Q: The target is a putative 3-methyladenine DNA glycosylase from Puniceicoccales: MAKVLNRSYFSGDTSSLARDLLGTSLCRRLPSGKILRSRITETEAYDGFEDRASHAHRGPTPRNVVMFGSAGHSYIYLCYGVHWLLNIVTREKGYPAAILIRSVEPVNGPGRLTRHFHLNGSDNDRLLCRANGLWVEDDGYRPEAAMVRATPRIGVNYAGPEWSAMPWRFVWEME

The starting design is a 65-residue minibinder: SERERRERDLRIVQQALRELKEDGFAEQLLQLGIRPEDFTDHDRQMEIGLARDTIADIEEELAEM

Co-folded model of the target and the binder:
């Protein structure tokens, strides 16, 4: 029986949750009432002021202020006017942390998946729940440990040797 | 067409990347409320990474159309 992951779930440790989300389902209700469901296959964790790869490393900006908010809220921002990226806020209010959703089955790529789910800026800073039309379901399925790879995050070489090497990108290898 | 739209998007991000690398700032960032006077080299390198990742995503999408 599937359950909706709630604020308490997302208040936990960001990197642990980023891994745990693999195999859970990202769900979206469209205006028609149709519900899209896709299993999450790739995530990245960004955790705290000390994470030199995080948008929040130098403090809040208009783009990243949602990262400092309540756990279990969407954090959606626009990249160069061309596509949206979906994150889920973690940890306690005032501590900037989030999980970037990079892929779902069968839609690879963070910009592609937000288009697939019809997400945009109007969906930013919303509690993930059925009433708001964007939520995560857990039916108990998790990929086999051997099918999960932890790697450095994509594109973070600027973060220095320690933070660029953090294995905070989690990929479910479904082959 | 959607392909034409994504090709234009690709050119937009490629231009932003060139500006970040050559001029130290991209005009598109002004639209996000980012001020040049507050923009450090760390911020610049972060934006270069984001632009490159965005370009790769769009290129992969175009290759599958």
């Amino acid at each position: 029986m599937a359950k909706v992951l709630n604020r308490s779930y997302f208040s936990g440790d960001t990197s642990s949750l980023a891994r745990d989300l693999l195999g859970t389902s990202l769900c979206r209700r469209l205006p028609s009432g149709k519900i899209l469901r896709s299993r999450i296959t790739e995530t990245e964790a960004y955790d705290g002021f000390e994470d030199r790869a995080s948008h929040a490393h130098r403090g809040p900006t208009p783009r990243n202020v949602v990262m400092f908010g309540s756990a279990g809220h969407s954090y959606i921002y626009l990249c160069y006017g061309v596509h949206w990226l979906l994150n889920i806020v973690t940890r306690e209010k005032g501590y900037p942390a989030a999980i970037l959703i990079r892929s779902v089955e069968p839609v690879n790529g963070p910009g592609r998946l937000t288009r697939h789910f019809h997400l945009n800026g109007s969906d930013n800073d919303r509690l993930l729940c059925r009433a708001n039309g964007l939520w995560v379901e857990d039916d108990g399925y998790r990929p086999e440990a051997a099918m999960v790879r932890a790697t450095p995050r994509i594109g973070v070489n600027y973060a220095g040797p320690e933070w660029s090497a953090m294995p905070w990108r989690f990929v479910w290898e479904m082959e | 067409s959607e392909r034409e739209r994504r090709e234009r998007d690709l050119r937009i991000v490629q231009q932003a990347l060139r500006e970040l690398k050559e001029d130290g700032f991209a005009e598109q960032l002004l639209q996000l409320g980012i001020r040049p006077e507050d923009f450090t080299d760390h911020d610049r390198q972060m934006e270069i990474g984001l632009a490159r990742d965005t370009i790769a995503d769009i290129e992969e999408e175009l290759a599958e159309m």

Where do they meet?

A: All three binder helices gather around target Tyr80, and helix 1 also covers target Val82. Helix 3 supplies most of the interface, including salt bridges to target Arg58, Arg63, Arg102, Arg112 and Arg115. All structures and binding changes here are computed, not measured.

Q: Binder Asp9, in helix 1, rests against target Val82. Does p.Asp9Glu improve binding, or is it a liability?

A: It's predicted to be a severe liability, leaving no reliable binding pose. The charge is unchanged, so the extra length may be the problem.

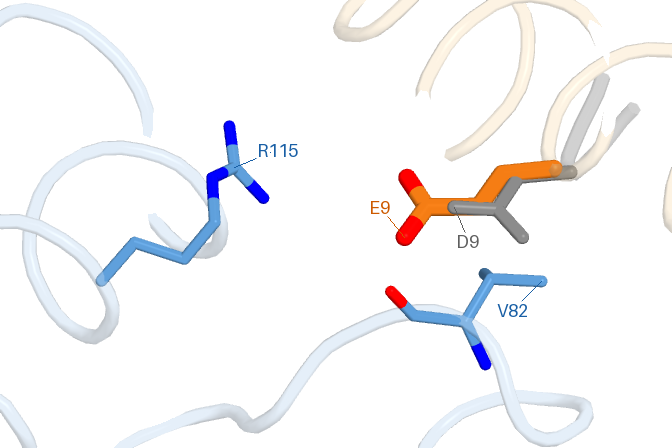
Binder p.Asp9Glu is overlaid on the earlier pose near target Val82 and Arg115, with the old side chain gray, the new orange and target residues blue. Only one of the repeated predictions is pictured each time, with dashes for its possible hydrogen bonds; the text follows the consensus of the predictions, so the two can differ.

Q: In helix 2, binder Leu29 grazes target Tyr80 and binder Leu32 meets target Arg63. Glu61 in helix 3 touches target Arg112 and pairs with target Arg115. What happens to binding with p.Leu29Tyr/p.Leu32Arg/p.Glu61Leu?

A: Predicted binding deteriorates sharply, and the binder's placement becomes uncertain. Adding positive charge and removing an acid probably suits these arginines poorly, but no single substitution can be blamed.

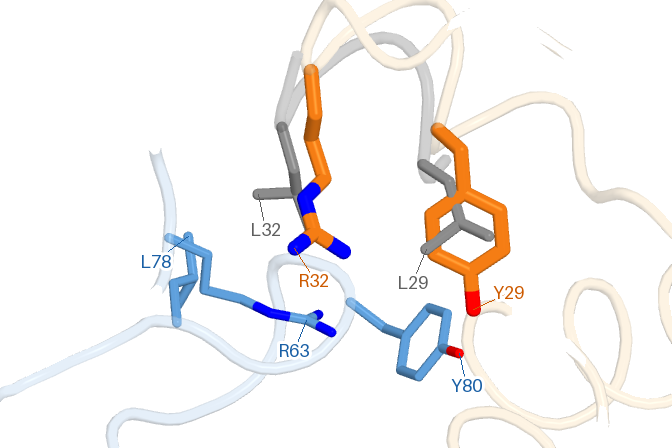
Binder p.Leu29Tyr/p.Leu32Arg is overlaid on the earlier pose beside target Arg63, Leu78 and Tyr80.

Q: Binder His42, in helix 3, hydrogen-bonds to the backbone of target Arg52 and contacts target His57 and Tyr158. Which direction does binding move with p.His42Ser?

A: Steeply downward in the prediction, with no dependable pose. Serine is probably too short to replace the ring's packing and hydrogen bond.

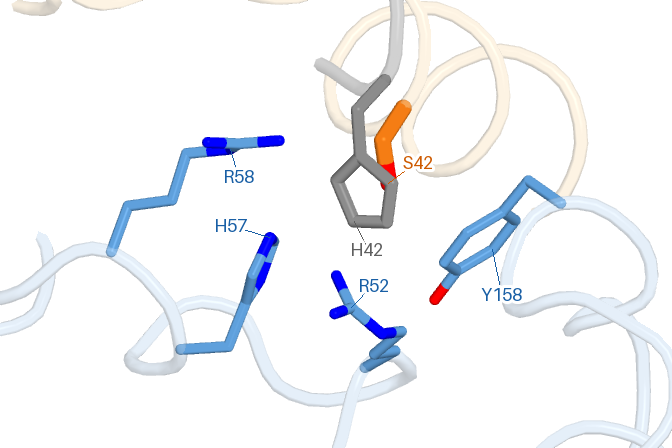
Binder p.His42Ser is shown with target Arg52, His57, Arg58 and Tyr158.

Q: Binder Ala16, in helix 1, lies against target Tyr80. Does p.Ala16Gly help or hurt?

A: It hurts predicted binding badly, and no convincing complex forms. Glycine removes the methyl group facing the ring and tends to loosen helices; either could matter.

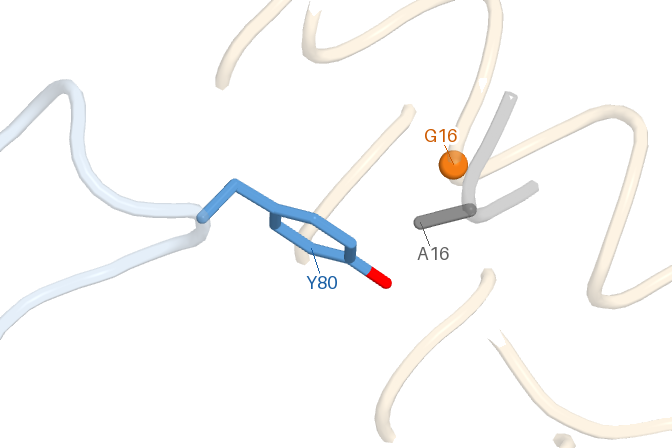
Binder p.Ala16Gly appears beside target Tyr80.

Q: Back to binder Leu32, against target Arg63. What happens when the candidate carries p.Leu32Ala alone?

A: Binding is predicted to improve, making this the current lead. Alanine only brushes target Pro62 and Arg63, while binder His42 gains contact with target Arg58 and binder Asp57 gains a salt bridge to target Arg102. Less bulk may let helix 3 settle better.

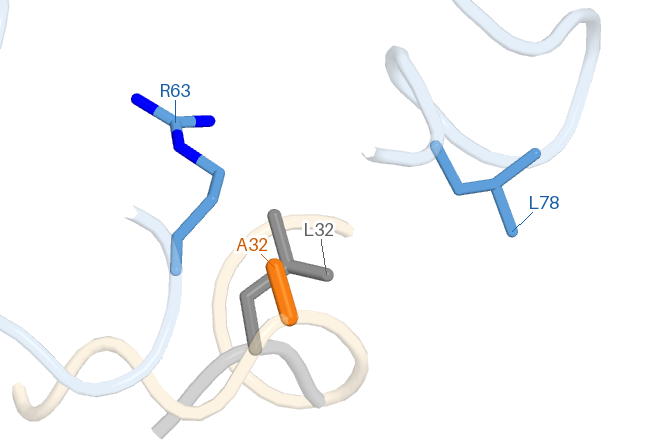
Binder p.Leu32Ala is shown with target Arg63 and Leu78.

Q: On that lead, which way does binding move with p.Ala16Glu, replacing the alanine against target Tyr80?

A: Far downward, as modelled, without a trustworthy pose. Given the glycine result too, this position seems to need a small, nonpolar, helix-friendly side chain.

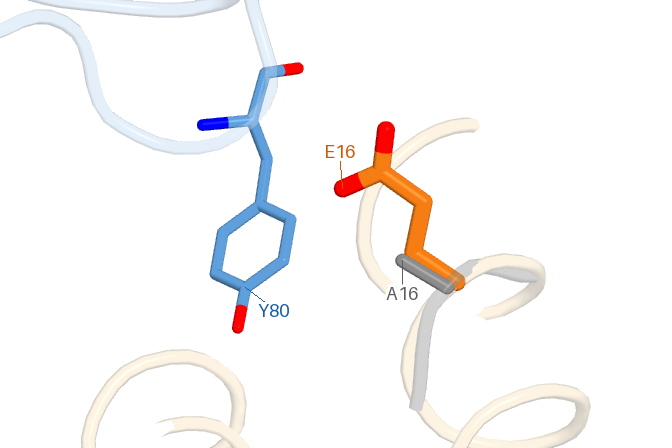
Binder p.Ala16Glu is overlaid on the earlier pose next to target Tyr80.

Q: Binder Gln28, in helix 2, also touches target Tyr80. Is p.Gln28Tyr an improvement or a liability?

A: A large predicted liability. The tyrosine keeps that contact, and the backbone of binder Ala51 gains a hydrogen bond to target Tyr80. However, binder Arg6 loses its hydrogen bond to target Val82, and binder Leu29 and Asp43 lose packing against target Tyr80 and Arg58, respectively. The bulky ring may unsettle the surrounding fit.

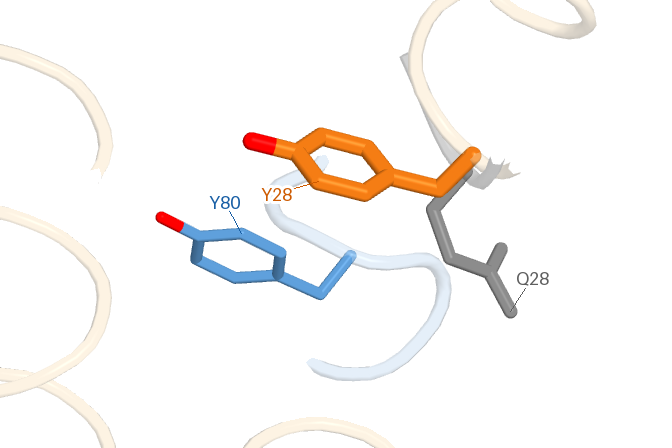
Binder p.Gln28Tyr appears with target Tyr80.

Q: Binder Asp38, in the loop before helix 3, only skims target Arg58. What happens with p.Asp38Glu?

A: Modelled binding deteriorates greatly, with no clear docking arrangement. So faint an original contact doesn't explain the loss.

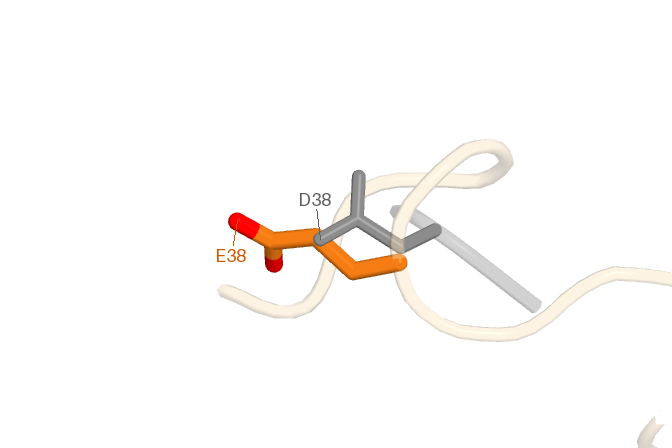
Binder p.Asp38Glu is overlaid on the earlier pose, with no target residue near enough to draw.

Q: Binder Thr40, in the same loop, leans on target Arg58. Which direction does binding take with p.Thr40Leu?

A: Sharply downward in the prediction, and the pose is unresolved. Threonine can cap the start of a helix and leucine's side chain cannot, so the binder's own shape may suffer.

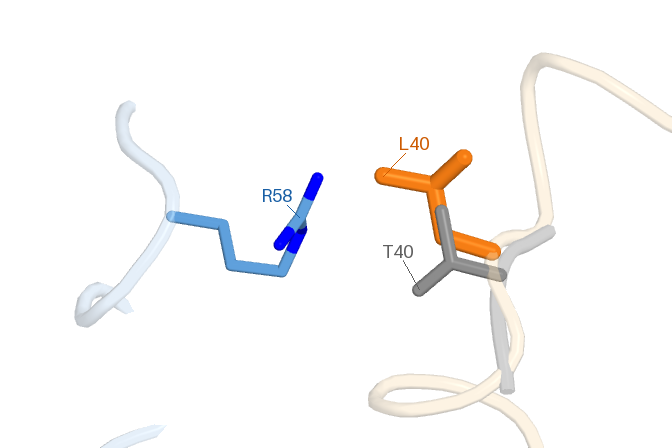
Binder p.Thr40Leu is shown beside target Arg58.

Q: Binder Asp9 touches target Val82. In helix 3, Asp43 forms a salt bridge with target Arg58, and binder Glu60 grazes target Arg112. Does p.Asp9Val/p.Asp43His/p.Glu60Ile help or hurt?

A: It's expected to hurt greatly, and no reliable complex emerges. Removing acids opposite an arginine-rich surface is a plausible cause, though the substitutions' effects can't be separated.

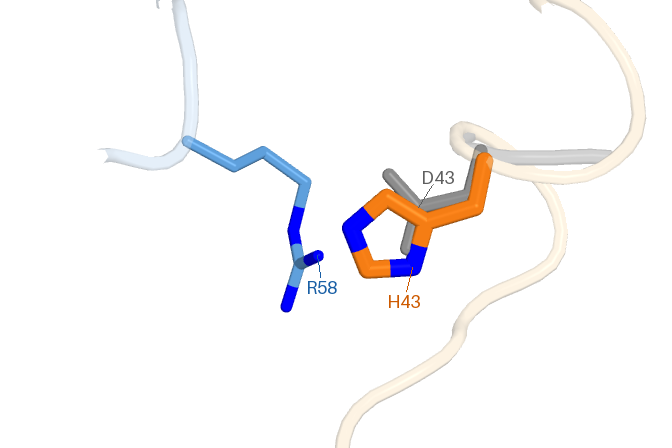
Binder p.Asp43His is overlaid on the earlier pose near target Arg58.

Q: Binder Glu47, in helix 3, pairs with target Arg63 and hydrogen-bonds to target Tyr80. What happens to binding with p.Glu47Asp?

A: It's predicted to deteriorate. Aspartate keeps the salt bridge, touches target Tyr80 and hydrogen-bonds to its backbone, but the binder sits differently. The shorter side chain may reach these partners only at the expense of the overall fit.

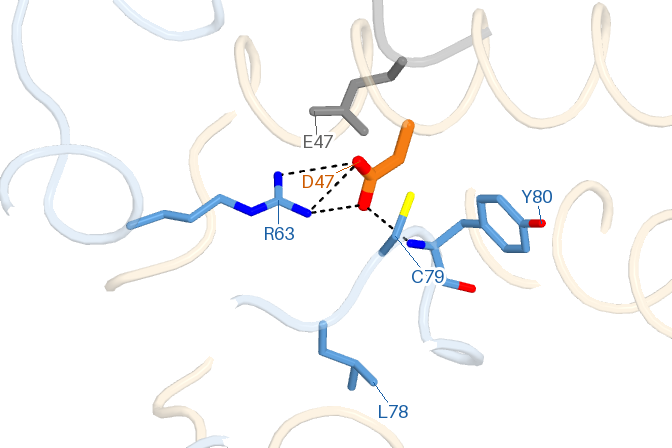
Binder p.Glu47Asp appears with target Arg63, Leu78, Cys79 and Tyr80.

Q: Which way does binding move if p.Asp9Glu, at the contact with target Val82, is repeated on the current lead?

A: Far downward again in the prediction, with no settled pose. The repeat supports the idea that a longer acid fits poorly here.

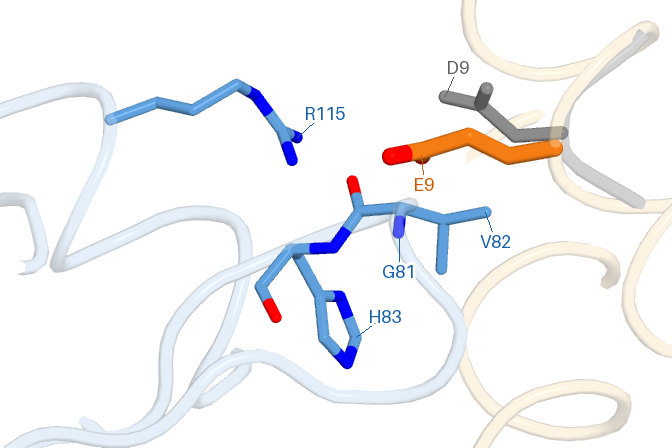
Binder p.Asp9Glu is overlaid on the earlier pose with target Gly81, Val82, His83 and Arg115.

Q: Binder Arg5, in helix 1, has no consistent target contact, and binder Gln28 meets target Tyr80. Asp57 in helix 3 pairs with target Arg102 and touches target Pro110. Does p.Arg5Glu/p.Gln28Glu/p.Asp57Glu improve binding, or is it a liability?

A: It improves predicted binding, and all three join Ala32 in the current lead. Binder Glu5 remains uninvolved, and Glu28 still meets target Tyr80. Binder Glu57 gives up the salt bridge but lies against target His83 and the stretch from Gly109 to Arg112, hydrogen-bonding to His83 and the backbones of Gly111 and Arg112. Binder Ile58 also gains contact with target His83.

Meanwhile, binder Arg6 loses its hydrogen bond to target Val82, and binder His42 and Asp43 lose packing against target His57 and Arg58, respectively. The longer acid plausibly reaches the start of a target helix, where backbone NH groups welcome negative charge, but its contribution isn't isolated.

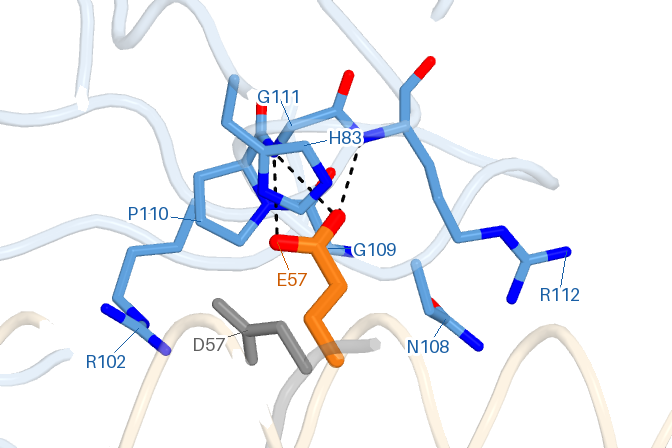
Binder p.Asp57Glu is shown with target His83, Arg102 and Asn108 through Arg112.

Q: Binder Gln31, in helix 2, makes no lasting contact with the target. What happens with p.Gln31Asp?

A: Computed binding improves, so this candidate becomes the current lead. Aspartate has no regular partner either, so contacts don't explain the gain. Longer-range attraction to the target's arginines is one possibility.

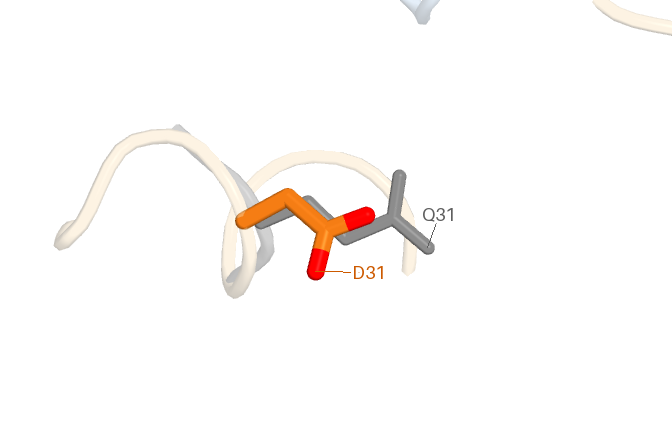
Binder p.Gln31Asp is shown with no target residue close enough to draw.

Q: Binder Phe39, in the loop, also lacks a stable target contact. Which direction does binding move with p.Phe39Met?

A: Nowhere; predicted binding stays about flat, and the current lead keeps phenylalanine. Methionine doesn't engage the target either. Binder Asp53 loses contact with target Ile154, apparently at little cost.

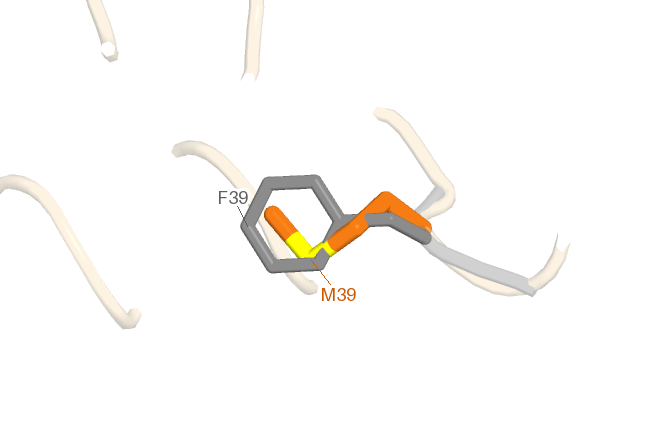
Binder p.Phe39Met appears with no target residue in drawing range.

Q: Binder Glu57 hydrogen-bonds to target His83, Gly111 and Arg112. Is p.Glu57Arg an improvement or a liability?

A: A major predicted liability, leaving no credible pose. Arginine is bulky, positive and a hydrogen-bond donor, which probably mismatches a site that accommodates either acid.

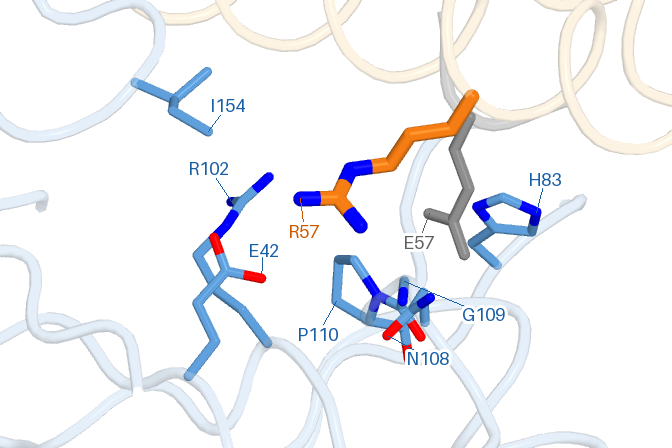
Binder p.Glu57Arg is overlaid on the earlier pose among target residues including His83, Arg102 and Pro110.

Q: Binder Glu47 still links target Arg63 and Tyr80. What happens with p.Glu47Asn?

A: Binding is expected to deteriorate. Asparagine keeps hydrogen bonding to target Tyr80 but loses the salt bridge. Together with the aspartate result, this suggests that reach matters here, and probably charge too.

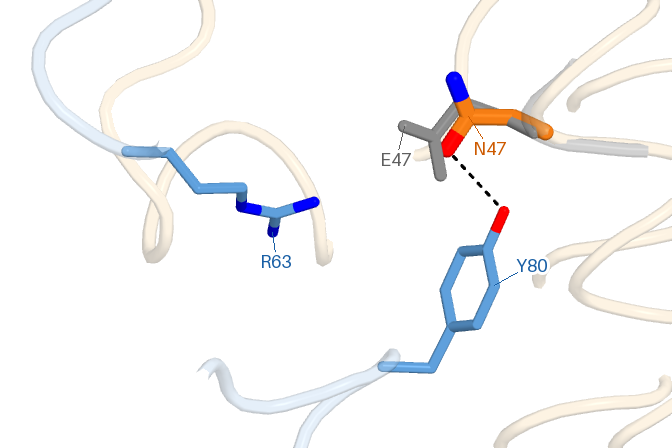
Binder p.Glu47Asn is shown with target Arg63 and Tyr80.

Q: Binder Arg6, in helix 1, lies against the like-charged target Arg115. Binder Leu29 now rests on target Tyr80, and binder Ala32 brushes target Pro62 and Arg63. Which way does binding move with p.Arg6Gln/p.Leu29Ala/p.Ala32Arg?

A: Strongly downward, as computed. Binder Gln6 hardly reaches target Arg115, binder Ala29 loses the tyrosine contact, and binder Arg32 presses against target Arg63. Binder Glu47 loses its salt bridge to that arginine, and binder Thr40 loses contact with target Arg58. Repulsion and lost packing may both contribute, though neither is tested alone.

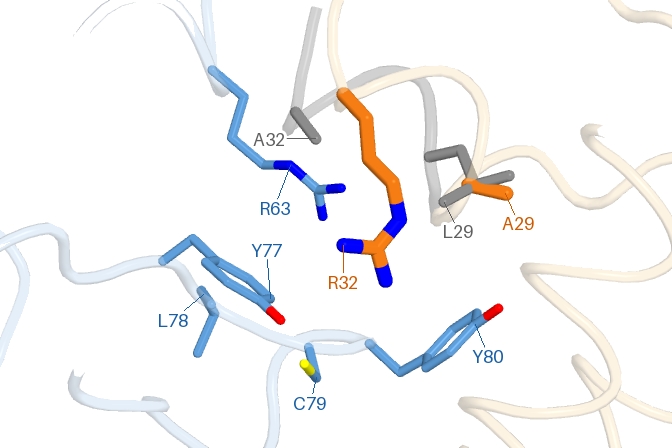
Binder p.Leu29Ala/p.Ala32Arg appears with target Arg63 and Tyr77 through Tyr80.

Q: Binder Glu61 touches target Arg112 and forms a salt bridge with target Arg115. Does p.Glu61Lys help or hurt?

A: It hurts predicted binding severely, and the binder can't be placed with confidence. Reversing the charge likely turns attraction to those arginines into repulsion.

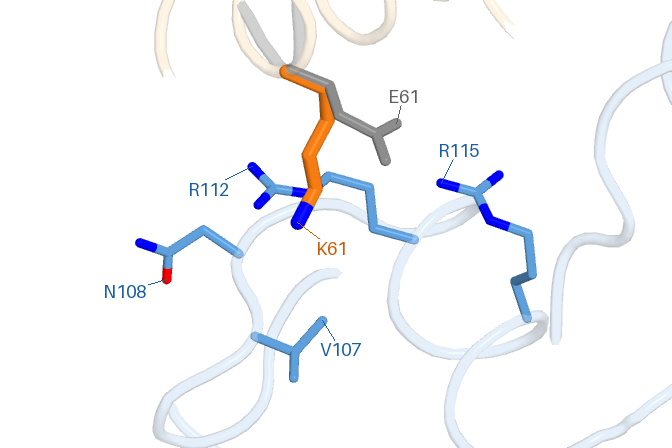
Binder p.Glu61Lys is overlaid on the earlier pose near target Val107, Asn108, Arg112 and Arg115.

Q: Which design comes out best overall?

A: The one carrying p.Arg5Glu/p.Gln28Glu/p.Gln31Asp/p.Leu32Ala/p.Asp57Glu. It is predicted to bind far better than the start, with a confidently modelled interface.

Its sequence is: SEREERERDLRIVQQALRELKEDGFAEELLDAGIRPEDFTDHDRQMEIGLARDTIAEIEEELAEM

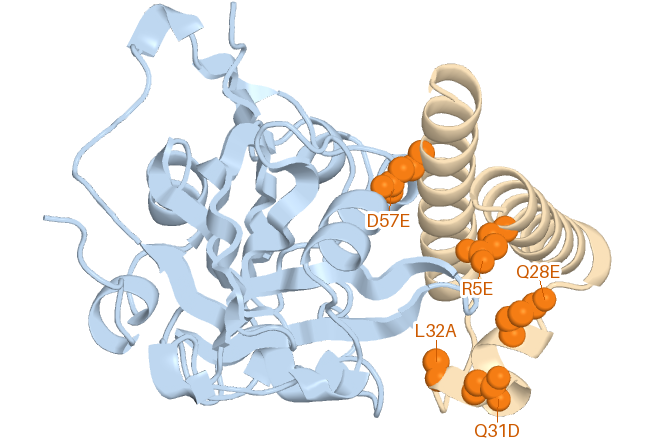
The whole final complex shows the target in pale blue and the binder in pale orange, with side chains that differ from the start as orange spheres.

Q: So what does this target want from a binder?

A: The predictions favor acids facing its arginines. Binder Asp43, Glu47, Asp53, Glu61 and Glu64 pair with target Arg58, Arg63, Arg102, Arg115 and Arg112, respectively. Length matters as well: glutamate is favored at binder position 47 and aspartate at 9. Glutamate at 57 reaches the backbone of target Gly111 and Arg112, although its benefit is seen only in combination.

They also favor a close fit around target Tyr80 and Val82, supplied largely by nonpolar binder residues Ile12, Val13, Ala16, Leu20, Leu29, Leu50 and Ala51. Alanine suits binder positions 16 and 32. Binder His42, beside target Arg52 and Tyr158, is worth keeping, as are the loop's Asp38 and Thr40.

In the binder, the predictions argue against positive charge at 57, 61 and probably 32, tyrosine at 28, and glycine or glutamate at 16. Even exchanging one acid for the other can cost much of the predicted binding, so a side chain needs suitable reach as well as suitable charge.